Mutating a nanobody against a Geomonas sulfate transporter

A tryptophan stood on a strand near the start of the target, a sulfate transporter from Geomonas, or possibly just one domain of it. That strand and a nearby helix formed the site for the binder, a nanobody. All structures and outcomes described here were computed, and none was tested in the laboratory.

Target sequence: MDELTIESWQDPAAPGALGMKLTGSVTIAQAAGLKDELVAALGKGKDLKLDVSQVSEIDLTGLQLLEATHRSATLAGKLFCLEIGGNRAYLDTVEAAGFRRHMGCKHDTKNTCIWVGGDY

Starting nanobody: QVQLVESGGGLVQAGGSLTLSCVASGRTDSIYWMGWFRQAPGKEREFVAAIRMGRRYMNYADSVKGRFTISRDDAKNTVYLQMNSLKPEETAVYYCAADLEREILWSADDVDYWGQGTQVTVSS

Predicted starting complex, target first:
Amino acid sequence: MDELTIESWQDPAAPGALGMKLTGSVTIAQAAGLKDELVAALGKGKDLKLDVSQVSEIDLTGLQLLEATHRSATLAGKLFCLEIGGNRAYLDTVEAAGFRRHMGCKHDTKNTCIWVGGDY
Amino acid sequence: QVQLVESGGGLVQAGGSLTLSCVASGRTDSIYWMGWFRQAPGKEREFVAAIRMGRRYMNYADSVKGRFTISRDDAKNTVYLQMNSLKPEETAVYYCAADLEREILWSADDVDYWGQGTQVTVSS
């Protein structure tokens, strides 16, 4: 059975920020649960630092959730940052699905577009 | 009507380890989050850790990151707090907490049911 573990902490460098670490699968089976946690964090006014370095599998639904979260954070004036850690499963899927960007999003006023960069 | 019973408190030397247990009974099917708060003498109750019932979703205070691990045994309606590398400032009464709301258990104001508490004393 594919599983997702979520561990979260308040970022000591930024008390208004939440650190979240994902381990395991981020697919359609996990999407609703993860969405609830991300929405709760943004609803409490937290910047988000999401560590995906231990994600073993991500599908299109997972990528779409990250994109939606990024949009919501941007509209709320909050940061949404990813820590990828060279995760090939993640980077390969981003590239294959066409989510990679060479420039920031046009609505990214804080230069936080999560699809720019990465070591593909 | 939920009852929470803590166990596992005691005296431990700094750098040592201790496991707390909390057994829930009553209408446990309504619990979304279980977790732990602690209260040192002269201080307010502070959040330590919480786990989503039925999921592997855990929230920790930054001060315990990497040292404490919350887990559960769903068959026993029991939540555990494994505390490693304990520090003297972690001396406190530890309270089990249950929350019936879907939002992340974050502060004492979110708690619907409290246990009686178990004393943890960390000697230097």
């Amino acid at each position: 059975m594919d599983e997702l573990t979520i561990e979260s902490w308040q970022d000591p460098a930024a008390p208004g920020a939440l650190g979240m670490k994902l381990t395991g699968s981020v697919t359609i089976a996990q999407a609703a649960g993860l969405k609830d946690e991300l929405v709760a964090a943004l609803g409490k006014g937290k910047d988000l630092k999401l560590d995906v370095s231990q994600v073993s599998e991500i599908d299109l639904t997972g990528l779409q959730l990250l994109e939606a979260t990024h949009r919501s954070a941007t509209l709320a004036g909050k940061l949404f940052c990813l820590e990828i850690g060279g995760n090939r499963a993640y980077l390969d899927t981003v590239e294959a699905a066409g989510f990679r960007r060479h420039m920031g999003c046009k609505h990214d006023t804080k230069n936080t577009c999560i699809w720019v960069g990465g070591d593909y | 009507q939920v009852q929470l019973v803590e166990s596992g408190g005691g005296l431990v030397q700094a750098g040592g380890s201790l496991t707390l247990s909390c057994v829930a009974s009553g209408r446990t099917d309504s619990i979304y989050w279980m977790g732990w708060f602690r209260q040192a003498p002269g201080k307010e109750r502070e959040f330590v850790a919480a786990i989503r019932m039925g999921r592997r979703y855990m929230n920790y205070a930054d001060s315990v990151k990497g040292r404490f691990t919350i887990s559960r045994d769903d068959a026993k309606n029991t939540v555990y707090l494994q505390m490693n590398s304990l520090k003297p400032e972690e001396t406190a009464v530890y309270y089990c907490a249950a929350d019936l709301e879907r939002e992340i258990l974050w502060s004492a104001d979110d708690v619907d049911y409290w246990g009686q508490g178990t004393q943890v004393t960390v000697s230097s």

Residues are numbered sequentially along each chain, not by an antibody scheme. At the start, the backbone of binder R56, M58 and Y60 paired with target I6 and S8, while binder Y60 and K65 rested against the tryptophan, W9. Binder R52 and E103 formed salt bridges with target E37 and K44, respectively. Each mutant was built on the best design so far and compared with it.

The first mutation was R56N, in CDR2, where the arginine had a salt bridge with target E3, a hydrogen bond to T5 and the backbone link to I6. In this mutant, predicted recognition of the target was about equal to that of the starting design, which was kept. Asparagine hydrogen-bonded to E3 and still touched T5 and I6, though binder E103 lost its bridge to K44. A neutral polar group apparently sufficed here.

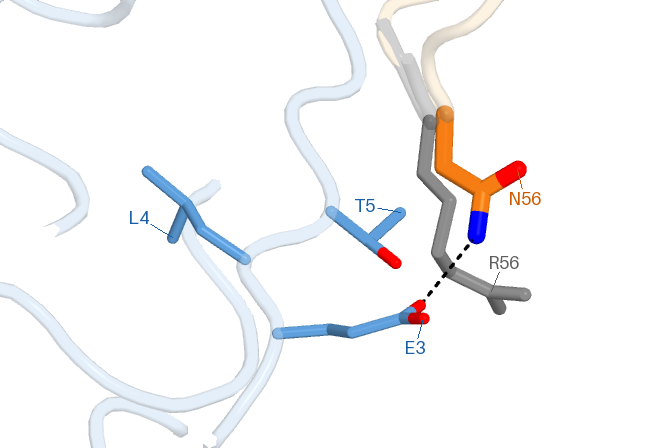
R56N beside target E3, L4 and T5, with the old side chain gray, the new one orange and target residues blue. Only one of the repeated predictions is pictured each time, with dashes for its possible hydrogen bonds; the discussion ignores those that don't recur across predictions.

Y57A removed a CDR2 ring that lay against target I6, G33 and E37. Predicted affinity was roughly conserved, and the mutation was not adopted. Alanine touched only E37, but binder R55 gained contact with G33 and a salt bridge with D36, which may have compensated.

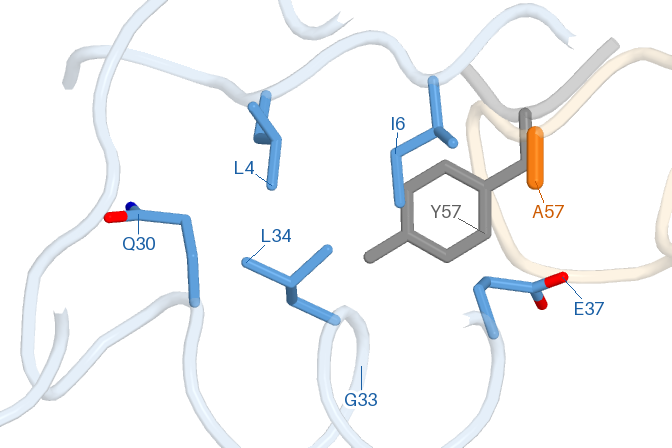
Y57A with target I6, G33 and E37.

N59R replaced a CDR2 asparagine that hydrogen-bonded to target S8. The binder carrying it fell far short of the starting design in predicted binding. The model could not place it reliably, so its contacts are unknown; arginine may be too long for this spot beside the strand.

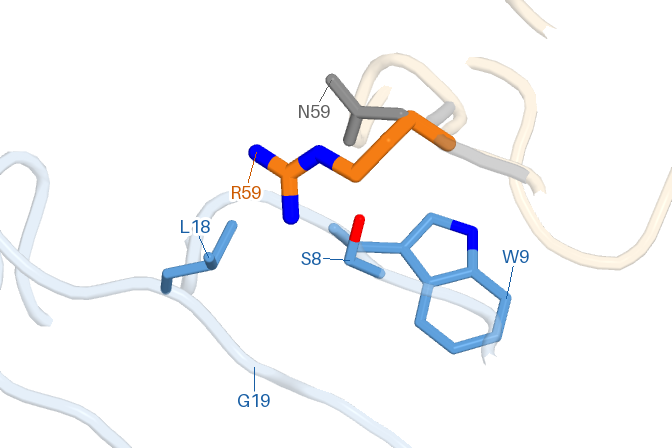
N59R laid onto the earlier design's pose, near target S8, W9 and L18.

I104F enlarged a CDR3 residue that only grazed target E37 and A40. The result was a predicted improvement in binding, and this became the best design so far. The phenylalanine made no consistent contact with the target, so the contacts did not explain the gain.

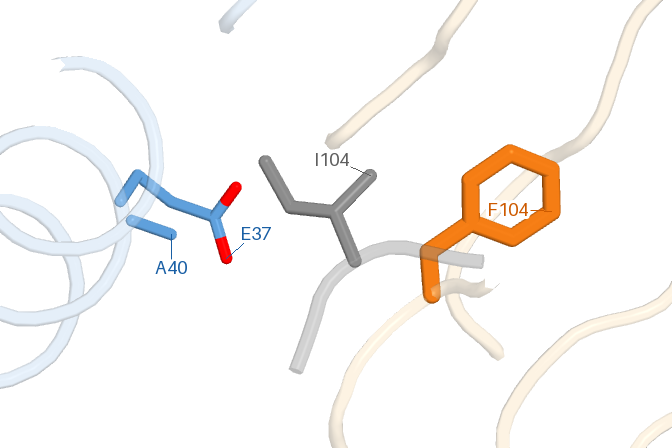
I104F near target E37 and A40.

R56D reversed the charge of a residue that, in this background, touched target T5 and paired with the I6 backbone. According to the calculation, it severely compromised binding, and I104F stayed ahead. No dependable pose emerged. Repulsion from nearby target E3 is plausible, since the similarly sized but neutral asparagine had been tolerated.

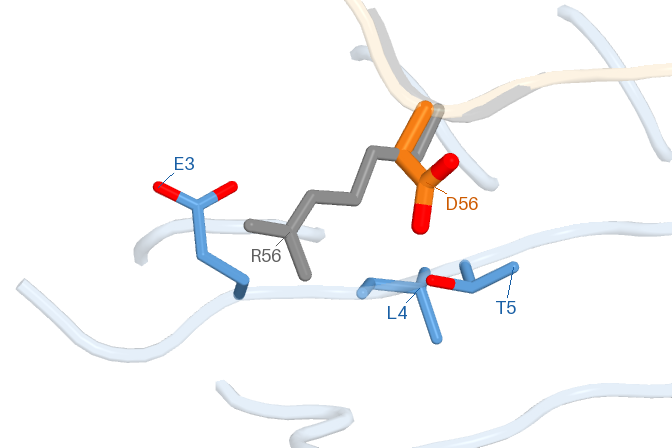
R56D laid onto the earlier design's pose, beside target E3, L4 and T5.

N59S shortened the asparagine, which by now only brushed target S8. Predicted recognition was poorer than in the best design so far, and N59 was retained. Serine brushed S8 too, leaving no clear explanation in the contacts.

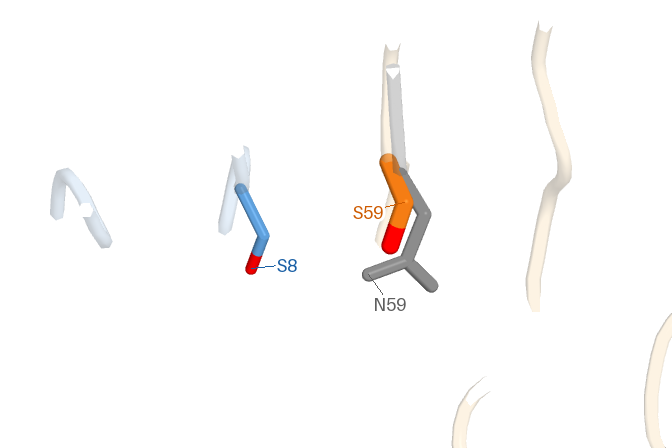
N59S next to target S8.

R56I put a branched hydrophobic residue where arginine met target T5 and the I6 backbone. Its predicted affinity was badly compromised, and it was discarded. With no trustworthy pose the reason is uncertain, but isoleucine cannot offer E3 the polar partner that arginine or asparagine can.

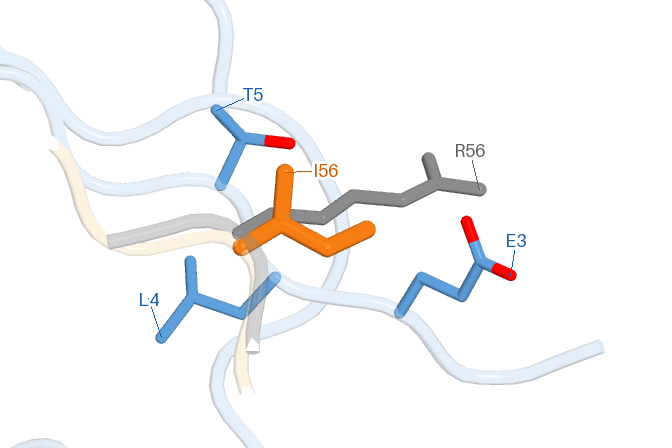
R56I beside target E3, L4 and T5.

Y57L exchanged the ring lying on target I6, G33 and E37 for an aliphatic side chain. This binder greatly underperformed the best design so far in predicted binding, and was dropped without a reliable pose. Since alanine had been tolerated, losing the ring seems an insufficient explanation; leucine's branched shape may have fitted poorly.

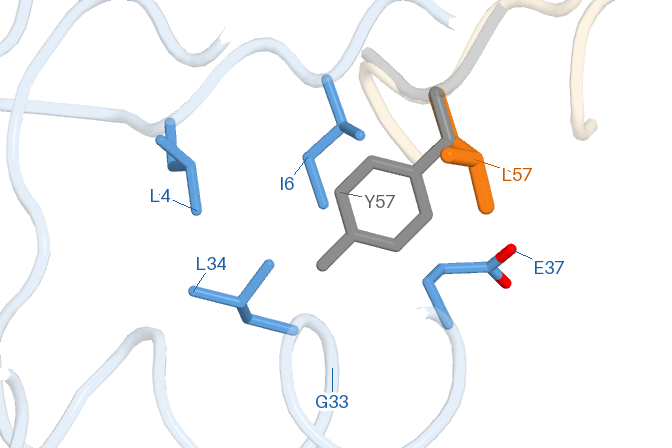
Y57L among target I6, G33, L34 and E37.

W106D replaced a CDR3 tryptophan, then resting on target Q10, with a small acid. The model predicted better binding, and the mutation joined I104F in the best design so far. Aspartate formed salt bridges with target K44 and K46, suggesting that these lysines suited a negative charge better than a large ring. Binder R55 also engaged G33 and D36, while Y57 left G33.

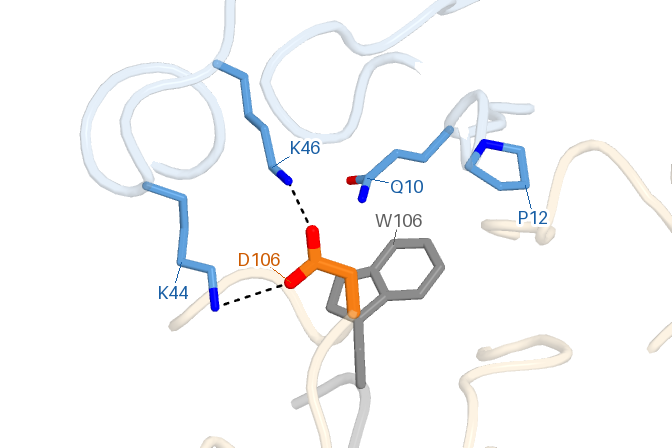
W106D with target Q10, K44 and K46.

Y57E altered a tyrosine that now contacted target I6, S8 and E37, hydrogen-bonding to S8. In the calculation it appeared to damage binding heavily, so tyrosine stayed. The mutant had no convincing pose, probably because it brought a negative charge up against E37.

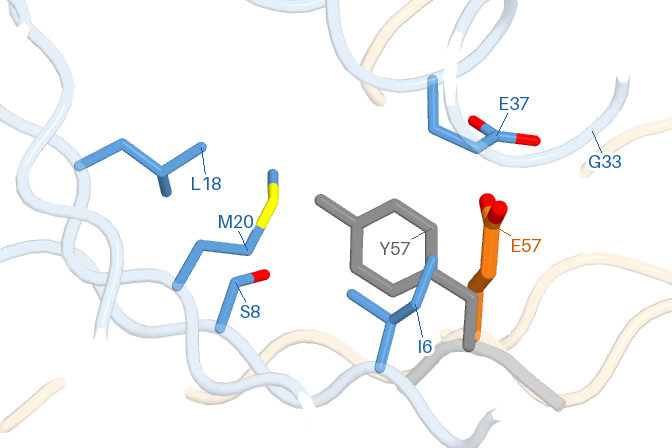
Y57E laid onto the earlier design's pose, near target I6, S8 and E37.

Y57L was tried again, now with D106 present and the tyrosine touching target I6, S8 and E37. Predicted recognition was far poorer than in the best design so far, and leucine was again rejected. It kept contact with I6 and E37 but not S8, and binder R55 came off G33. Leucine may have taken up room beside polar residues without offering them a hydrogen bond.

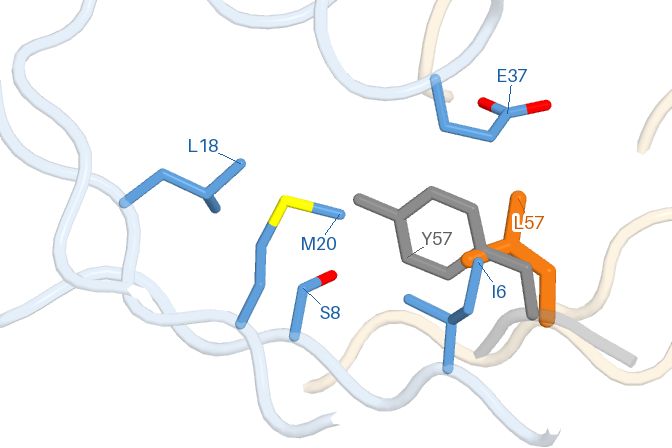
Y57L near target I6, S8 and E37.

R102Y changed a CDR3 arginine that made only glancing contact with target A40. Predicted affinity was compromised, and the arginine was kept. Tyrosine lay against target D36 and hydrogen-bonded to its backbone, and binder Y57 and M58 gained contacts, but R55 lost its hold on G33 and D36. The new contacts may not have repaid that lost salt bridge.

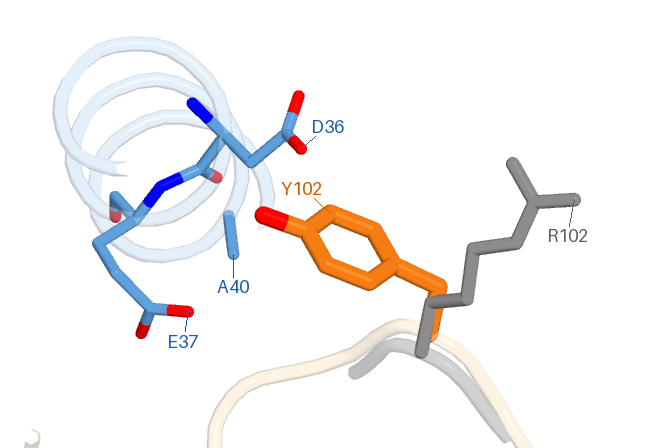
R102Y with target D36, E37 and A40.

M58P targeted the CDR2 residue whose backbone hydrogen-bonded to target I6 and S8. The proline binder trailed the best design so far by a wide margin in predicted binding and was set aside. It could not be positioned with confidence. Proline lacks a backbone NH and restricts the chain's shape, so it probably broke the strand pairing.

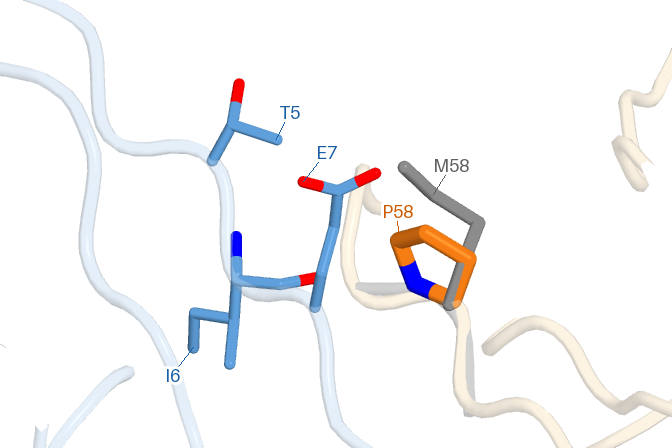
M58P laid onto the earlier design's pose, along target T5, I6 and E7.

R56Y replaced an arginine that once more had a salt bridge with target E3 and a hydrogen bond to T5. A steep decline in predicted binding followed, and R56 remained. Tyrosine still lay on T5 and paired with I6, but made neither of those polar side-chain contacts. Binder N59 gained a hydrogen bond to Q10, while R55 lost a salt bridge with E37. Across the substitutions at 56, a favorable polar contact with E3 seemed to matter.

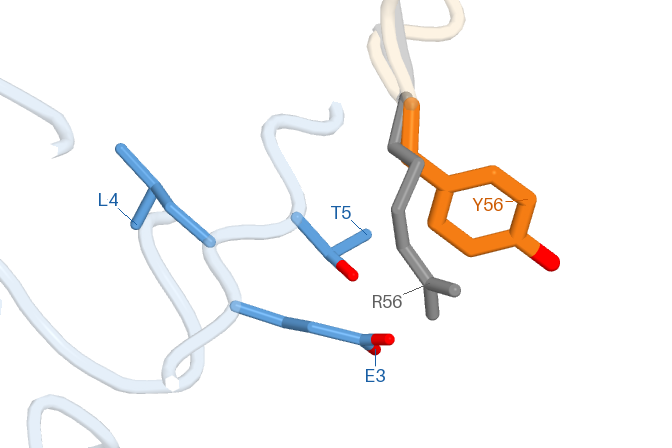
R56Y beside target E3, L4 and T5.

D110N neutralized a CDR3 aspartate that formed a salt bridge with target K44. By the model's estimate it weakened binding greatly, and it was not carried forward. Asparagine hardly reached K44, and binder R55 lost G33 and D36 as Y57 returned to G33. Because the side chain's size scarcely changed, the missing charge was the likely cause.

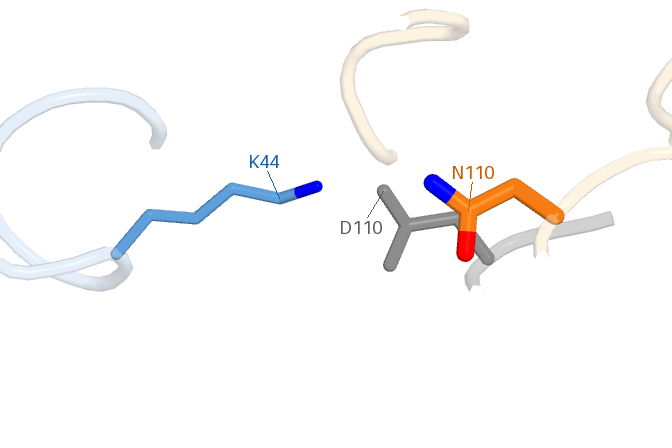
D110N next to target K44.

D106S removed the acid that bridged to target K44 and K46. Predicted recognition was poorer than in the best design so far, so D106 stayed. Serine only skimmed Q10 and K44. This suggested that W106D had helped by supplying charge, and not merely by removing bulk.

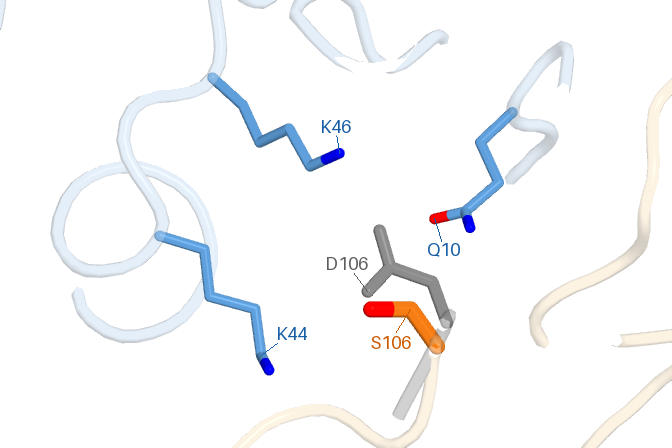
D106S with target Q10, K44 and K46.

Y57R put a positive charge where tyrosine touched target I6 and E37 and hydrogen-bonded to S8. Predicted affinity was improved, making this the best design so far. Arginine preserved those contacts and added a salt bridge with E37, a likely source of the gain given how glutamate had fared. Binder M58 gained contact with E7 and N59 with Q10, although R55 let go of G33 and E37.

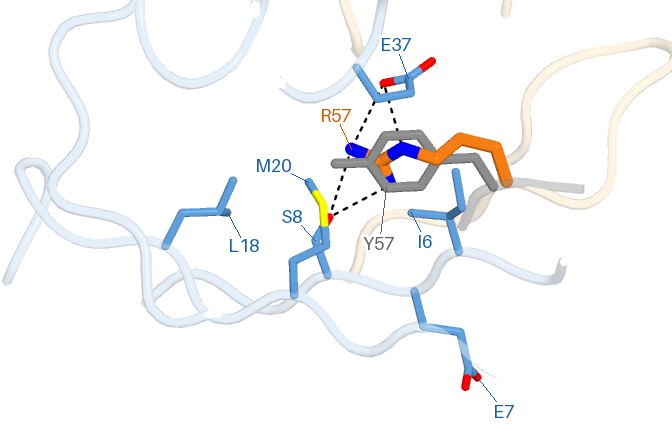
Y57R among target I6, S8 and E37.

The best design overall carried Y57R, I104F and W106D. It was predicted to bind far better than the starting nanobody, with a confidently modelled interface.

Final nanobody: QVQLVESGGGLVQAGGSLTLSCVASGRTDSIYWMGWFRQAPGKEREFVAAIRMGRRRMNYADSVKGRFTISRDDAKNTVYLQMNSLKPEETAVYYCAADLEREFLDSADDVDYWGQGTQVTVSS

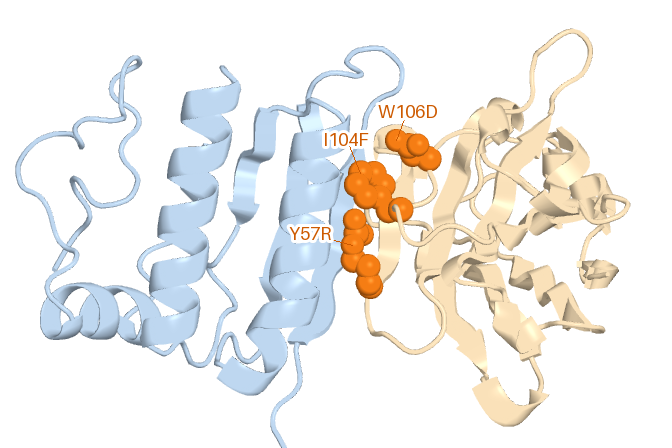
The final complex, with the target pale blue, the binder pale orange and side chains that differ from the start as orange spheres.

For this target, the predictions favor a binder whose backbone at 56, 58 and 60 pairs with the strand from target I6 to Q10, with binder Y60 and K65 against W9. Along that strand they favor arginine at 56, or asparagine as a tolerated substitute, and asparagine at 59. They also favor matching the target's charges: arginines at binder 52, 55 and 57 for target D36 and E37, and aspartates at 106 and 110 for the region around K44, although D110 showed no contact in the final model. Phenylalanine is preferred over isoleucine at 104, where it eventually nestled against target L18, A40, A41 and K44.

The predictions argue against proline at binder 58, acids at 56 or 57, isoleucine or tyrosine at 56, leucine at 57, arginine or serine at 59, tyrosine at 102, and removing the negative charge at 106 or 110.